Side chain choices in a minibinder for a tail assembly chaperone

The target is a tail assembly chaperone: MAKQKLSIDTGVQEFEINGSGVLRFNPSDPNVYNRFTEMLEKVQAVENELVEKAGQLPKEDNGVAALALLADADRKTKAALQEAFGKENDFDQLLDGVNLMAVAGNGERVVTNLLDALRPIVQEGASRFYEEKANAAVAKAQANREARRAAGHK

The starting minibinder is: SNYPAQKFLKKFVEYVRENGMSEQEVRYTFEDFLDVAKQFPPDEYPEAKEILEELLEELLEEVRNS

Structure prediction before any mutation:
Amino acid sequence: MAKQKLSIDTGVQEFEINGSGVLRFNPSDPNVYNRFTEMLEKVQAVENELVEKAGQLPKEDNGVAALALLADADRKTKAALQEAFGKENDFDQLLDGVNLMAVAGNGERVVTNLLDALRPIVQEGASRFYEEKANAAVAKAQANREARRAAGHK
Amino acid sequence: SNYPAQKFLKKFVEYVRENGMSEQEVRYTFEDFLDVAKQFPPDEYPEAKEILEELLEELLEEVRNS
Repeated sequence: MAKQKLSIDTGVQEFEINGSGVLRFNPSDPNVYNRFTEMLEKVQAVENELVEKAGQLPKEDNGVAALALLADADRKTKAALQEAFGKENDFDQLLDGVNLMAVAGNGERVVTNLLDALRPIVQEGASRFYEEKANAAVAKAQANREARRAAGHK
Repeated sequence: SNYPAQKFLKKFVEYVRENGMSEQEVRYTFEDFLDVAKQFPPDEYPEAKEILEELLEELLEEVRNS
């Protein structure tokens, strides 16, 4: 069965991560902003669960069981990110298998560094959507005002 | 603090103030902006509408007092 090609410009842009991974999404898509804010809540919940469960571990088992908790938190965090940015974005591959709950050189979790880098891009993209709508609203208001003036109103 | 529709809301206020509008023109402009705001995501539109209504009342008071 021959497929018909339908090419839709979705405004997707590419963001190179650490020189090798490429994250693809449309920063001006307001659905991305909304899913991003939901993702932030999910990531916080994963971190809270990790801390709670790690604190419940017997001291003798903290090594092995703690690694399992970190692996589970990493998987959940990468899934939440994928929900926000779309199925084509595999965050395990984008970050070369790094555990997002691991501590980076600056003392923060890797996920914190990632979110700090992504947040301004997503926020600026959402701002562009609403700026475009603002421009459309001004254009609409200007056209309607001109029409009223042409009809003899002021 | 970083409400995503703030540029849209600011533009409404700026446009009204920059054009020396009568009360009726402010109301027409509000309706035009509200109509465009209906294109916002469904979970954003109610908040944007509420803020637009608050801004409308503030701008109408400014016109009445000028």

All structures and outcomes here are computed predictions, and none has been tested by experiment.

Problem: In the starting binder, our first reference, Phe8 rests against the target's Lys133, Ala134 and Ala137, Glu25 forms a salt bridge with its Arg145, and Phe33 meets its Ala137 and Val138. Does F8M+E25Y+F33L strengthen or weaken the complex?

Solution: It greatly weakens the predicted complex. No reliable binding pose emerges. Losing two aromatic rings and a charge pair could be responsible, but their effects cannot be separated here.

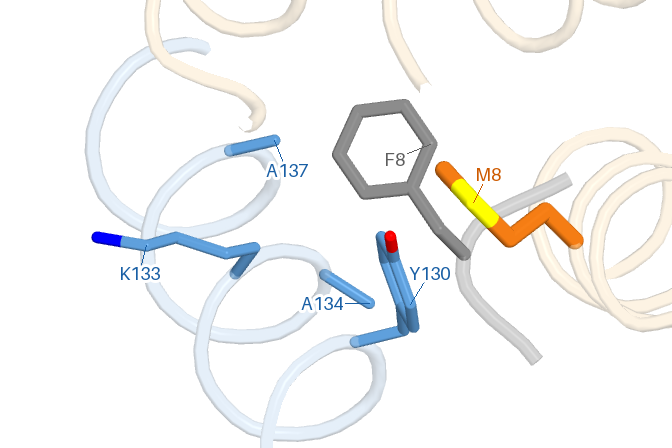
F8M is overlaid on the reference pose near target Lys133, Ala134 and Ala137, with the old side chain gray, the new one orange and target residues blue. In every panel, a dashed line is a polar contact in that particular model; the text counts only contacts that most of the models share.

Problem: Binder Lys7 makes a salt bridge with target Glu131, while binder Glu44 only grazes target Asn34 and Tyr130. Is it true that K7V+E44K binds more poorly than the reference?

Solution: No, predicted binding is comparable, and the reference stays. Val7 lies against target Tyr130 and Glu131, so nonpolar contact may make up for the lost salt bridge. Lys44 remains on the fringe.

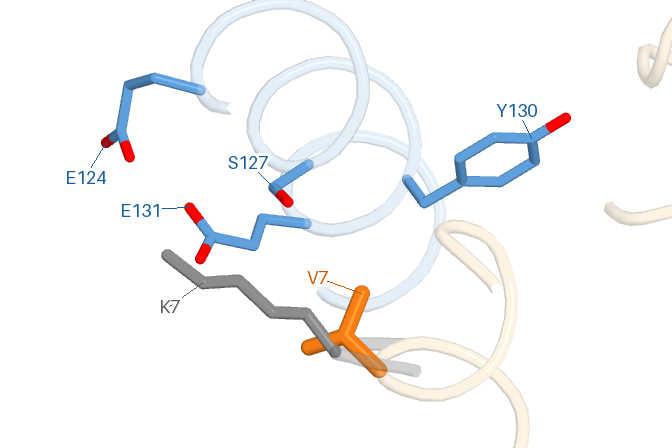
K7V is shown with target Ser127, Tyr130 and Glu131.

Problem: On the binder's second helix, Tyr28 leans on target Arg148, and Phe33 on target Ala137 and Val138. Where does Y28E+F33I stand relative to the reference?

Solution: Far behind it in predicted binding. Binder Glu28 and Asp32 gain salt bridges to Arg148, but Ile33 misses Val138, and packing against target Lys140 and Ala141 thins elsewhere. The new charge pairs seem unable to offset a looser fit.

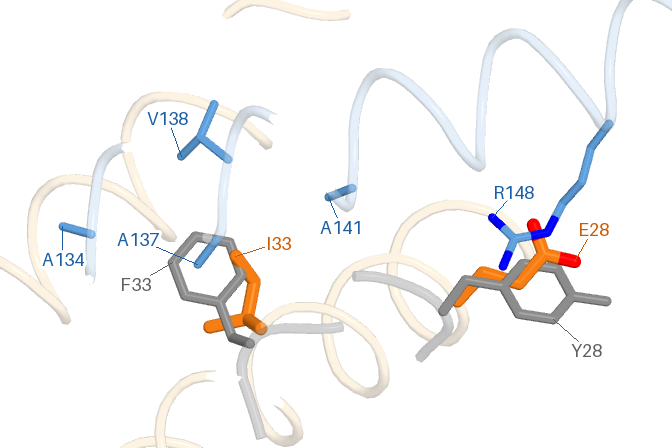
Y28E+F33I is shown with target Ala137, Val138 and Arg148.

Problem: On the binder's first helix, Ala5 touches target Tyr130, and Lys7 pairs with target Glu131. Does A5V+K7I weaken or strengthen the association?

Solution: It strengthens the predicted association and becomes the reference. Val5 keeps the Tyr130 contact, while Ile7 spans target Ser127, Tyr130 and Glu131. More nonpolar surface around the tyrosine probably outweighs both the lost salt bridge and a new, close approach of like charges, binder Asp43 and target Glu38.

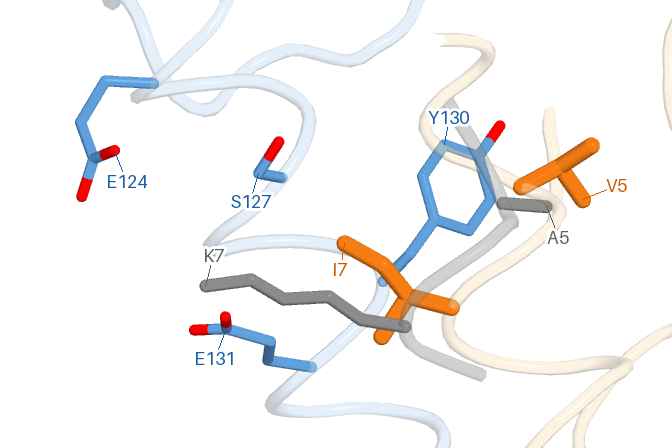
A5V+K7I appears beside target Ser127, Tyr130 and Glu131.

Problem: Binder Phe33 sits against Ala137 and Val138 on the target helix. Would you expect F33L alone to destabilise the complex?

Solution: Yes, the prediction is a severe destabilisation, so Phe33 stays. The binder can no longer be placed with confidence. Leucine is hydrophobic but smaller, and this particular reference may be unable to spare the packing, though there are no dependable contacts to confirm that.

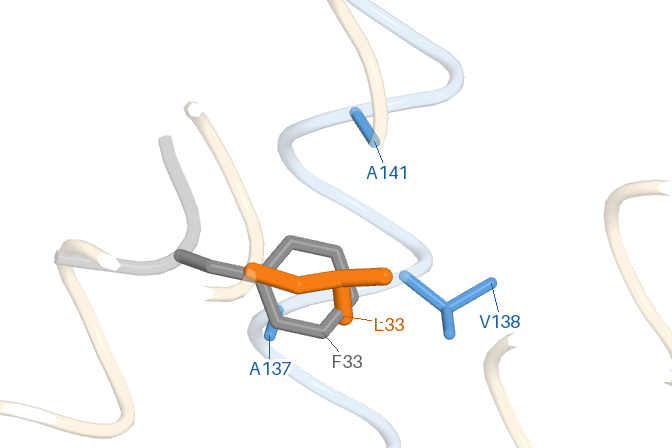
F33L is shown with target Ala137, Val138 and Ala141.

Problem: Binder Asp35 lies against target Lys140 and forms a salt bridge with it. Does D35T strengthen or weaken the complex?

Solution: It does neither in the prediction, and the reference is unchanged. Thr35 still touches Lys140 without the charge pairing. That bridge seems to add little, as is common where water competes for charged groups.

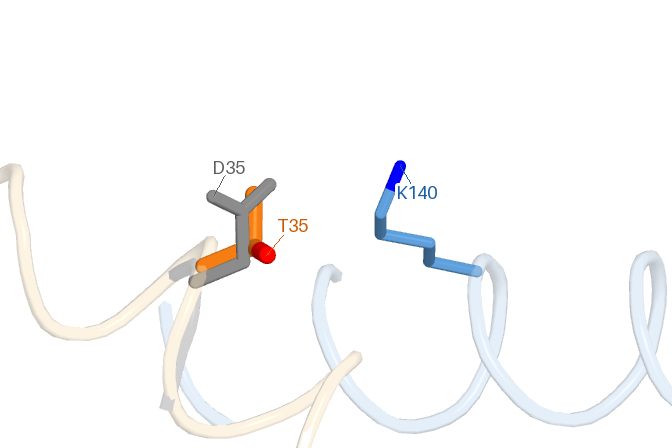
D35T appears next to target Lys140.

Problem: Binder Ile7 covers target Ser127, Tyr130 and Glu131, and binder Phe8 covers target Lys133, Ala134 and Ala137. Binder Asp32 touches target Lys140 and Ala141 and hydrogen bonds to Asn144. Does I7Y+F8D+D32M bind more poorly than the reference?

Solution: Yes, it is predicted to bind far more poorly and has no convincing pose. Putting a carboxylate where a ring covered two alanines is a plausible cause, since burying charge is costly, but the other mutations may contribute.

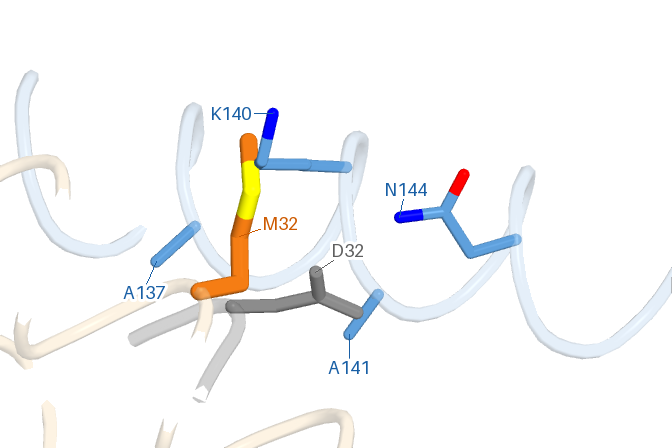
D32M is overlaid on the reference pose near target Lys140, Ala141 and Asn144.

Problem: Binder Asn2 makes a backbone hydrogen bond to target Gln123, binder Glu25 pairs with target Arg145 and Arg149, and binder Asp32 meets target Lys140, Ala141 and Asn144. Where does N2H+E25F+D32F stand against the reference?

Solution: Far behind, according to the prediction, with no trustworthy placement on the target. Two acids facing a positively charged stretch become nonpolar rings, which probably spoils the charge match, although no single mutation can be blamed.

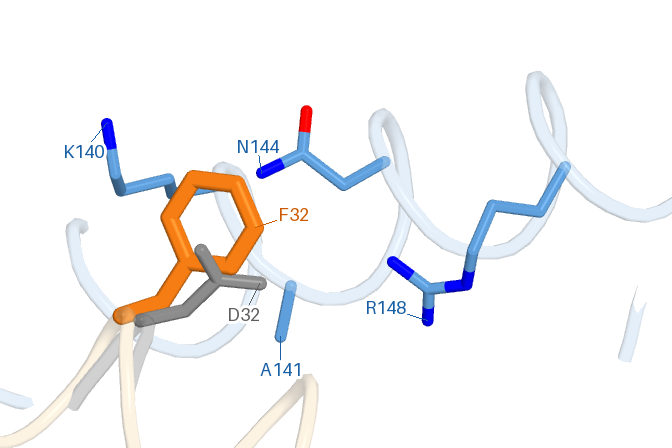
D32F is overlaid on the reference pose near target Lys140, Asn144 and Arg148.

Problem: Binder Tyr3 brushes target Tyr33, binder Pro4 nestles against target Tyr33, Ala126 and Tyr130, and binder Val36 meets target Lys133 and Ala137. Does Y3P+P4F+V36I weaken or strengthen the association?

Solution: It weakens the modelled association and is dropped. Yet Pro3 settles onto Tyr33, Phe4 adds target Gln123 and Ser127, and Ile36 adds target Ala136 and Lys140. These contacts do not explain the decline, a reminder that touching more of a target need not mean fitting it better.

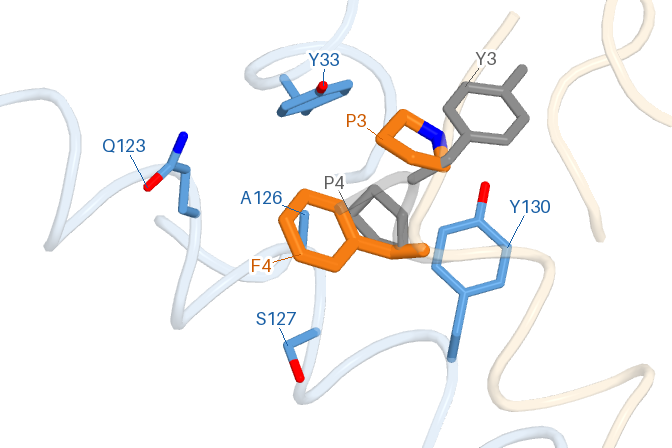
Y3P+P4F is shown with target Tyr33, Gln123, Ser127 and Tyr130.

Problem: Binder Pro4, Val5 and Ile7 all touch target Tyr130. Pro4 also reaches target Tyr33 and Ala126, and Ile7 reaches target Ser127 and Glu131. Would you expect P4F+V5P+I7K to destabilise the complex?

Solution: Yes, the complex is predicted to be less stable, so the reference holds. Pro5 keeps Tyr130, and Lys7 makes a hydrogen bond to Ser127 and a salt bridge to Glu131, but Phe4 only skims Tyr130. Polar gains apparently fail to replace the lost packing. Both variants containing P4F fall behind, which casts suspicion on it without isolating it.

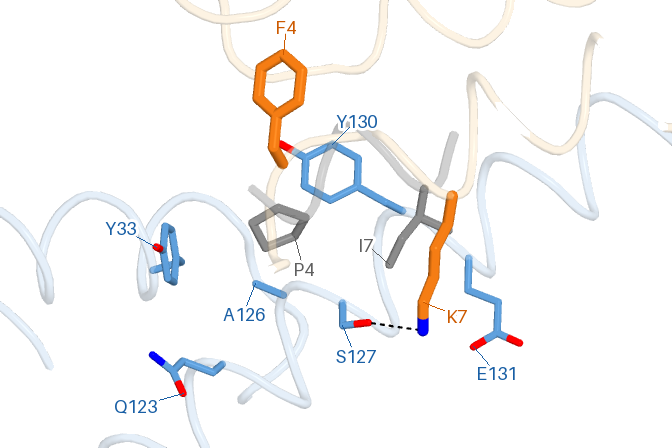
P4F+I7K appears with target Tyr33, Ser127, Tyr130 and Glu131.

Problem: Glu44, on the binder's third helix, has only glancing contact with target Asn34 and Tyr130. Does E44N strengthen or weaken the complex?

Solution: It strengthens the computed complex and is carried forward as the reference. Asn44 hydrogen bonds to both target residues. This mutation acts alone, so it earns the credit. Its shorter, neutral side chain can both donate and accept hydrogen bonds, which likely suits this polar spot.

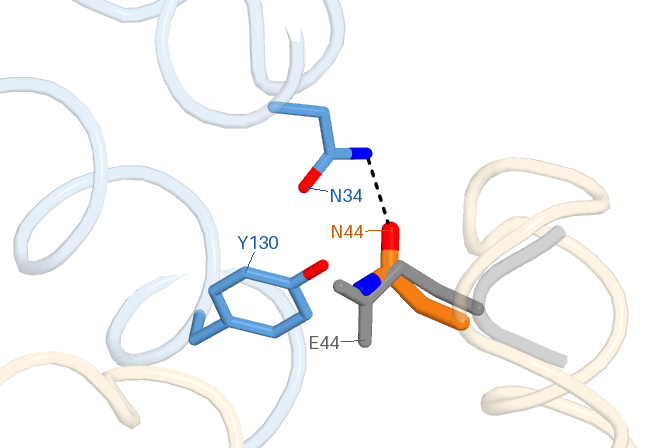
E44N is shown with target Asn34 and Tyr130.

Problem: Binder Ile7 contacts target Ser127, Tyr130 and Glu131, binder Tyr28 rests on target Arg148, and binder Asn44 hydrogen bonds to target Asn34 and Tyr130. Is it true that I7L+Y28D+N44D binds more poorly than the reference?

Solution: Yes, predicted binding is poorer. Asp44 keeps both hydrogen bonds and Asp28 adds a salt bridge to Arg148, but Leu7 loses Tyr130. The cost may lie in that lost contact, the missing ring at position 28 or the return of charge at 44.

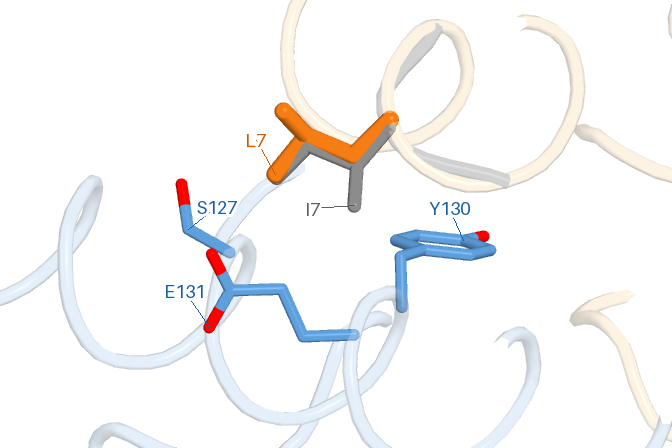
I7L appears beside target Ser127, Tyr130 and Glu131.

Problem: Binder Lys11 lies along target Ala134 and Val138, and binder Asp35 pairs with target Lys140. Where does K11D+D35P stand relative to the reference?

Solution: Far behind in predicted binding, and its pose is unresolved. Aspartate lacks the long hydrocarbon stem that lysine offers to nonpolar neighbours, while proline within a helix removes a backbone hydrogen bond. Either could account for the loss.

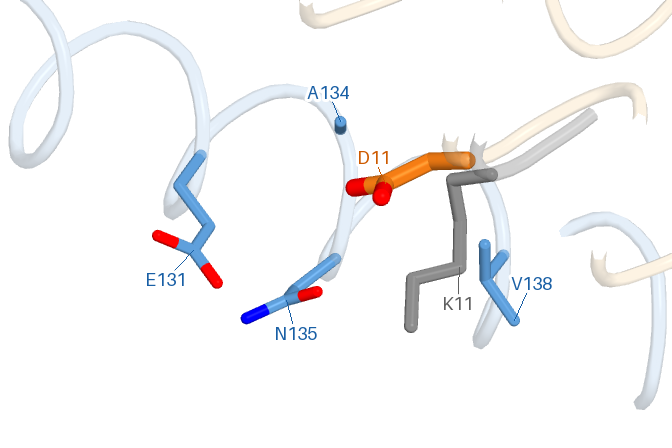
K11D is shown with target Glu131, Ala134 and Val138.

Problem: Binder Tyr3 hardly reaches target Tyr33, binder Val5 touches target Tyr130, and binder Pro46 has no lasting contact with the target. Does Y3P+V5M+P46R weaken or strengthen the association?

Solution: It strengthens the predicted association and becomes the reference. Met5 rests on Tyr130, Pro3 grazes target Tyr33 and Gln123, and Arg46 finds no consistent target partner. Binder Phe40 gains target Phe129, while binder Asn44 loses its bond to Tyr130. Flexible methionine may help this aromatic patch settle, but the contacts single out no mutation.

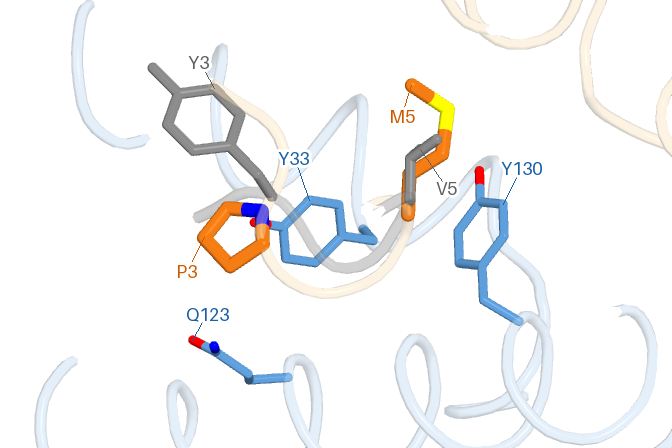
Y3P+V5M appears with target Tyr33, Gln123 and Tyr130.

Problem: In this updated reference, binder Phe33 still meets target Ala137 and Val138. Would you expect F33L to destabilise the complex here?

Solution: No, predicted stability is about the same, and the reference keeps Phe33. Leu33 holds Ala137 but misses Val138, and some contacts with target Lys140, Arg145 and Lys154 lapse. The same mutation was very damaging earlier, so the changes adopted since may let the interface absorb a local loss.

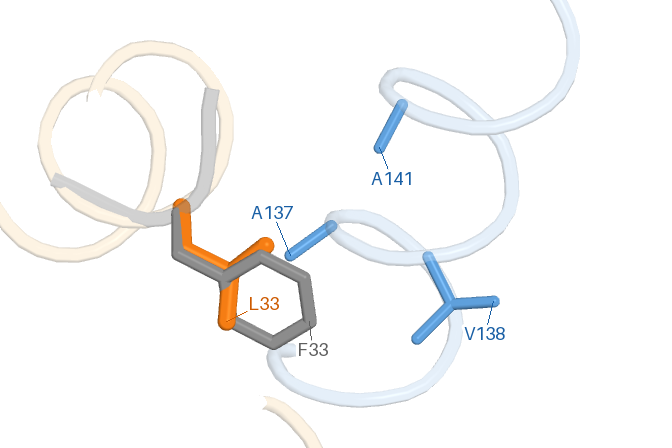
F33L appears beside target Ala137, Val138 and Ala141.

Problem: Binder Tyr15 covers target Val138, Ala141 and Gln142 and hydrogen bonds to the Gln142 backbone. Binder Glu25 pairs with target Arg145 and Arg149 and touches Lys154. Does Y15F+E25D strengthen or weaken the complex?

Solution: It is predicted to do neither and is not adopted. Phe15 keeps the packing without the hydrogen bond, and Asp25 pairs with target Arg145 and Arg148. Having a ring and an acid seems to matter more than their exact form.

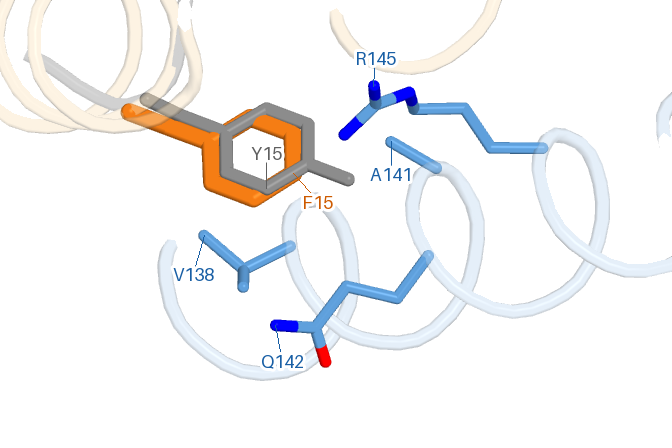
Y15F is shown with target Val138, Ala141 and Gln142.

The best design overall carries Y3P+A5M+K7I+E44N+P46R relative to the start. It is predicted to bind far better, with a confidently modelled interface.

Its sequence is: SNPPMQIFLKKFVEYVRENGMSEQEVRYTFEDFLDVAKQFPPDNYREAKEILEELLEELLEEVRNS

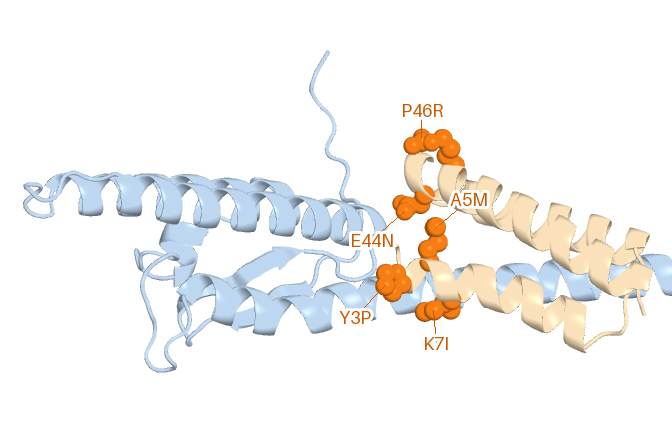
The final complex shows the target in pale blue and the binder in pale orange, with side chains that differ from the start as orange spheres.

The predictions favor a binder that follows the changing chemistry of the target's long helix. Around target Tyr130, they favor nonpolar packing from binder Pro4, Met5, Ile7 and Phe40, with a neutral Asn44 hydrogen bonding to target Asn34. The middle stretch, target Ala134, Ala137, Val138 and Ala141, suits rings at binder positions 8, 15 and 33, supported by Val36 and the stem of Lys11. Farther along, an acid at binder position 25 complements the target's arginines and binder Asp32 bonds to target Asn144, whereas the charge at binder position 35 appears optional.

The changes to avoid, each seen only in combination, are aspartate at binder positions 8 or 11, nonpolar replacements at 25 or 32, phenylalanine at 4, proline at 35 and acids in place of Tyr28. Shrinking binder Phe33 is risky and is tolerated only in the best design. Overall, the predictions favor preserving close nonpolar packing over trading it for extra salt bridges.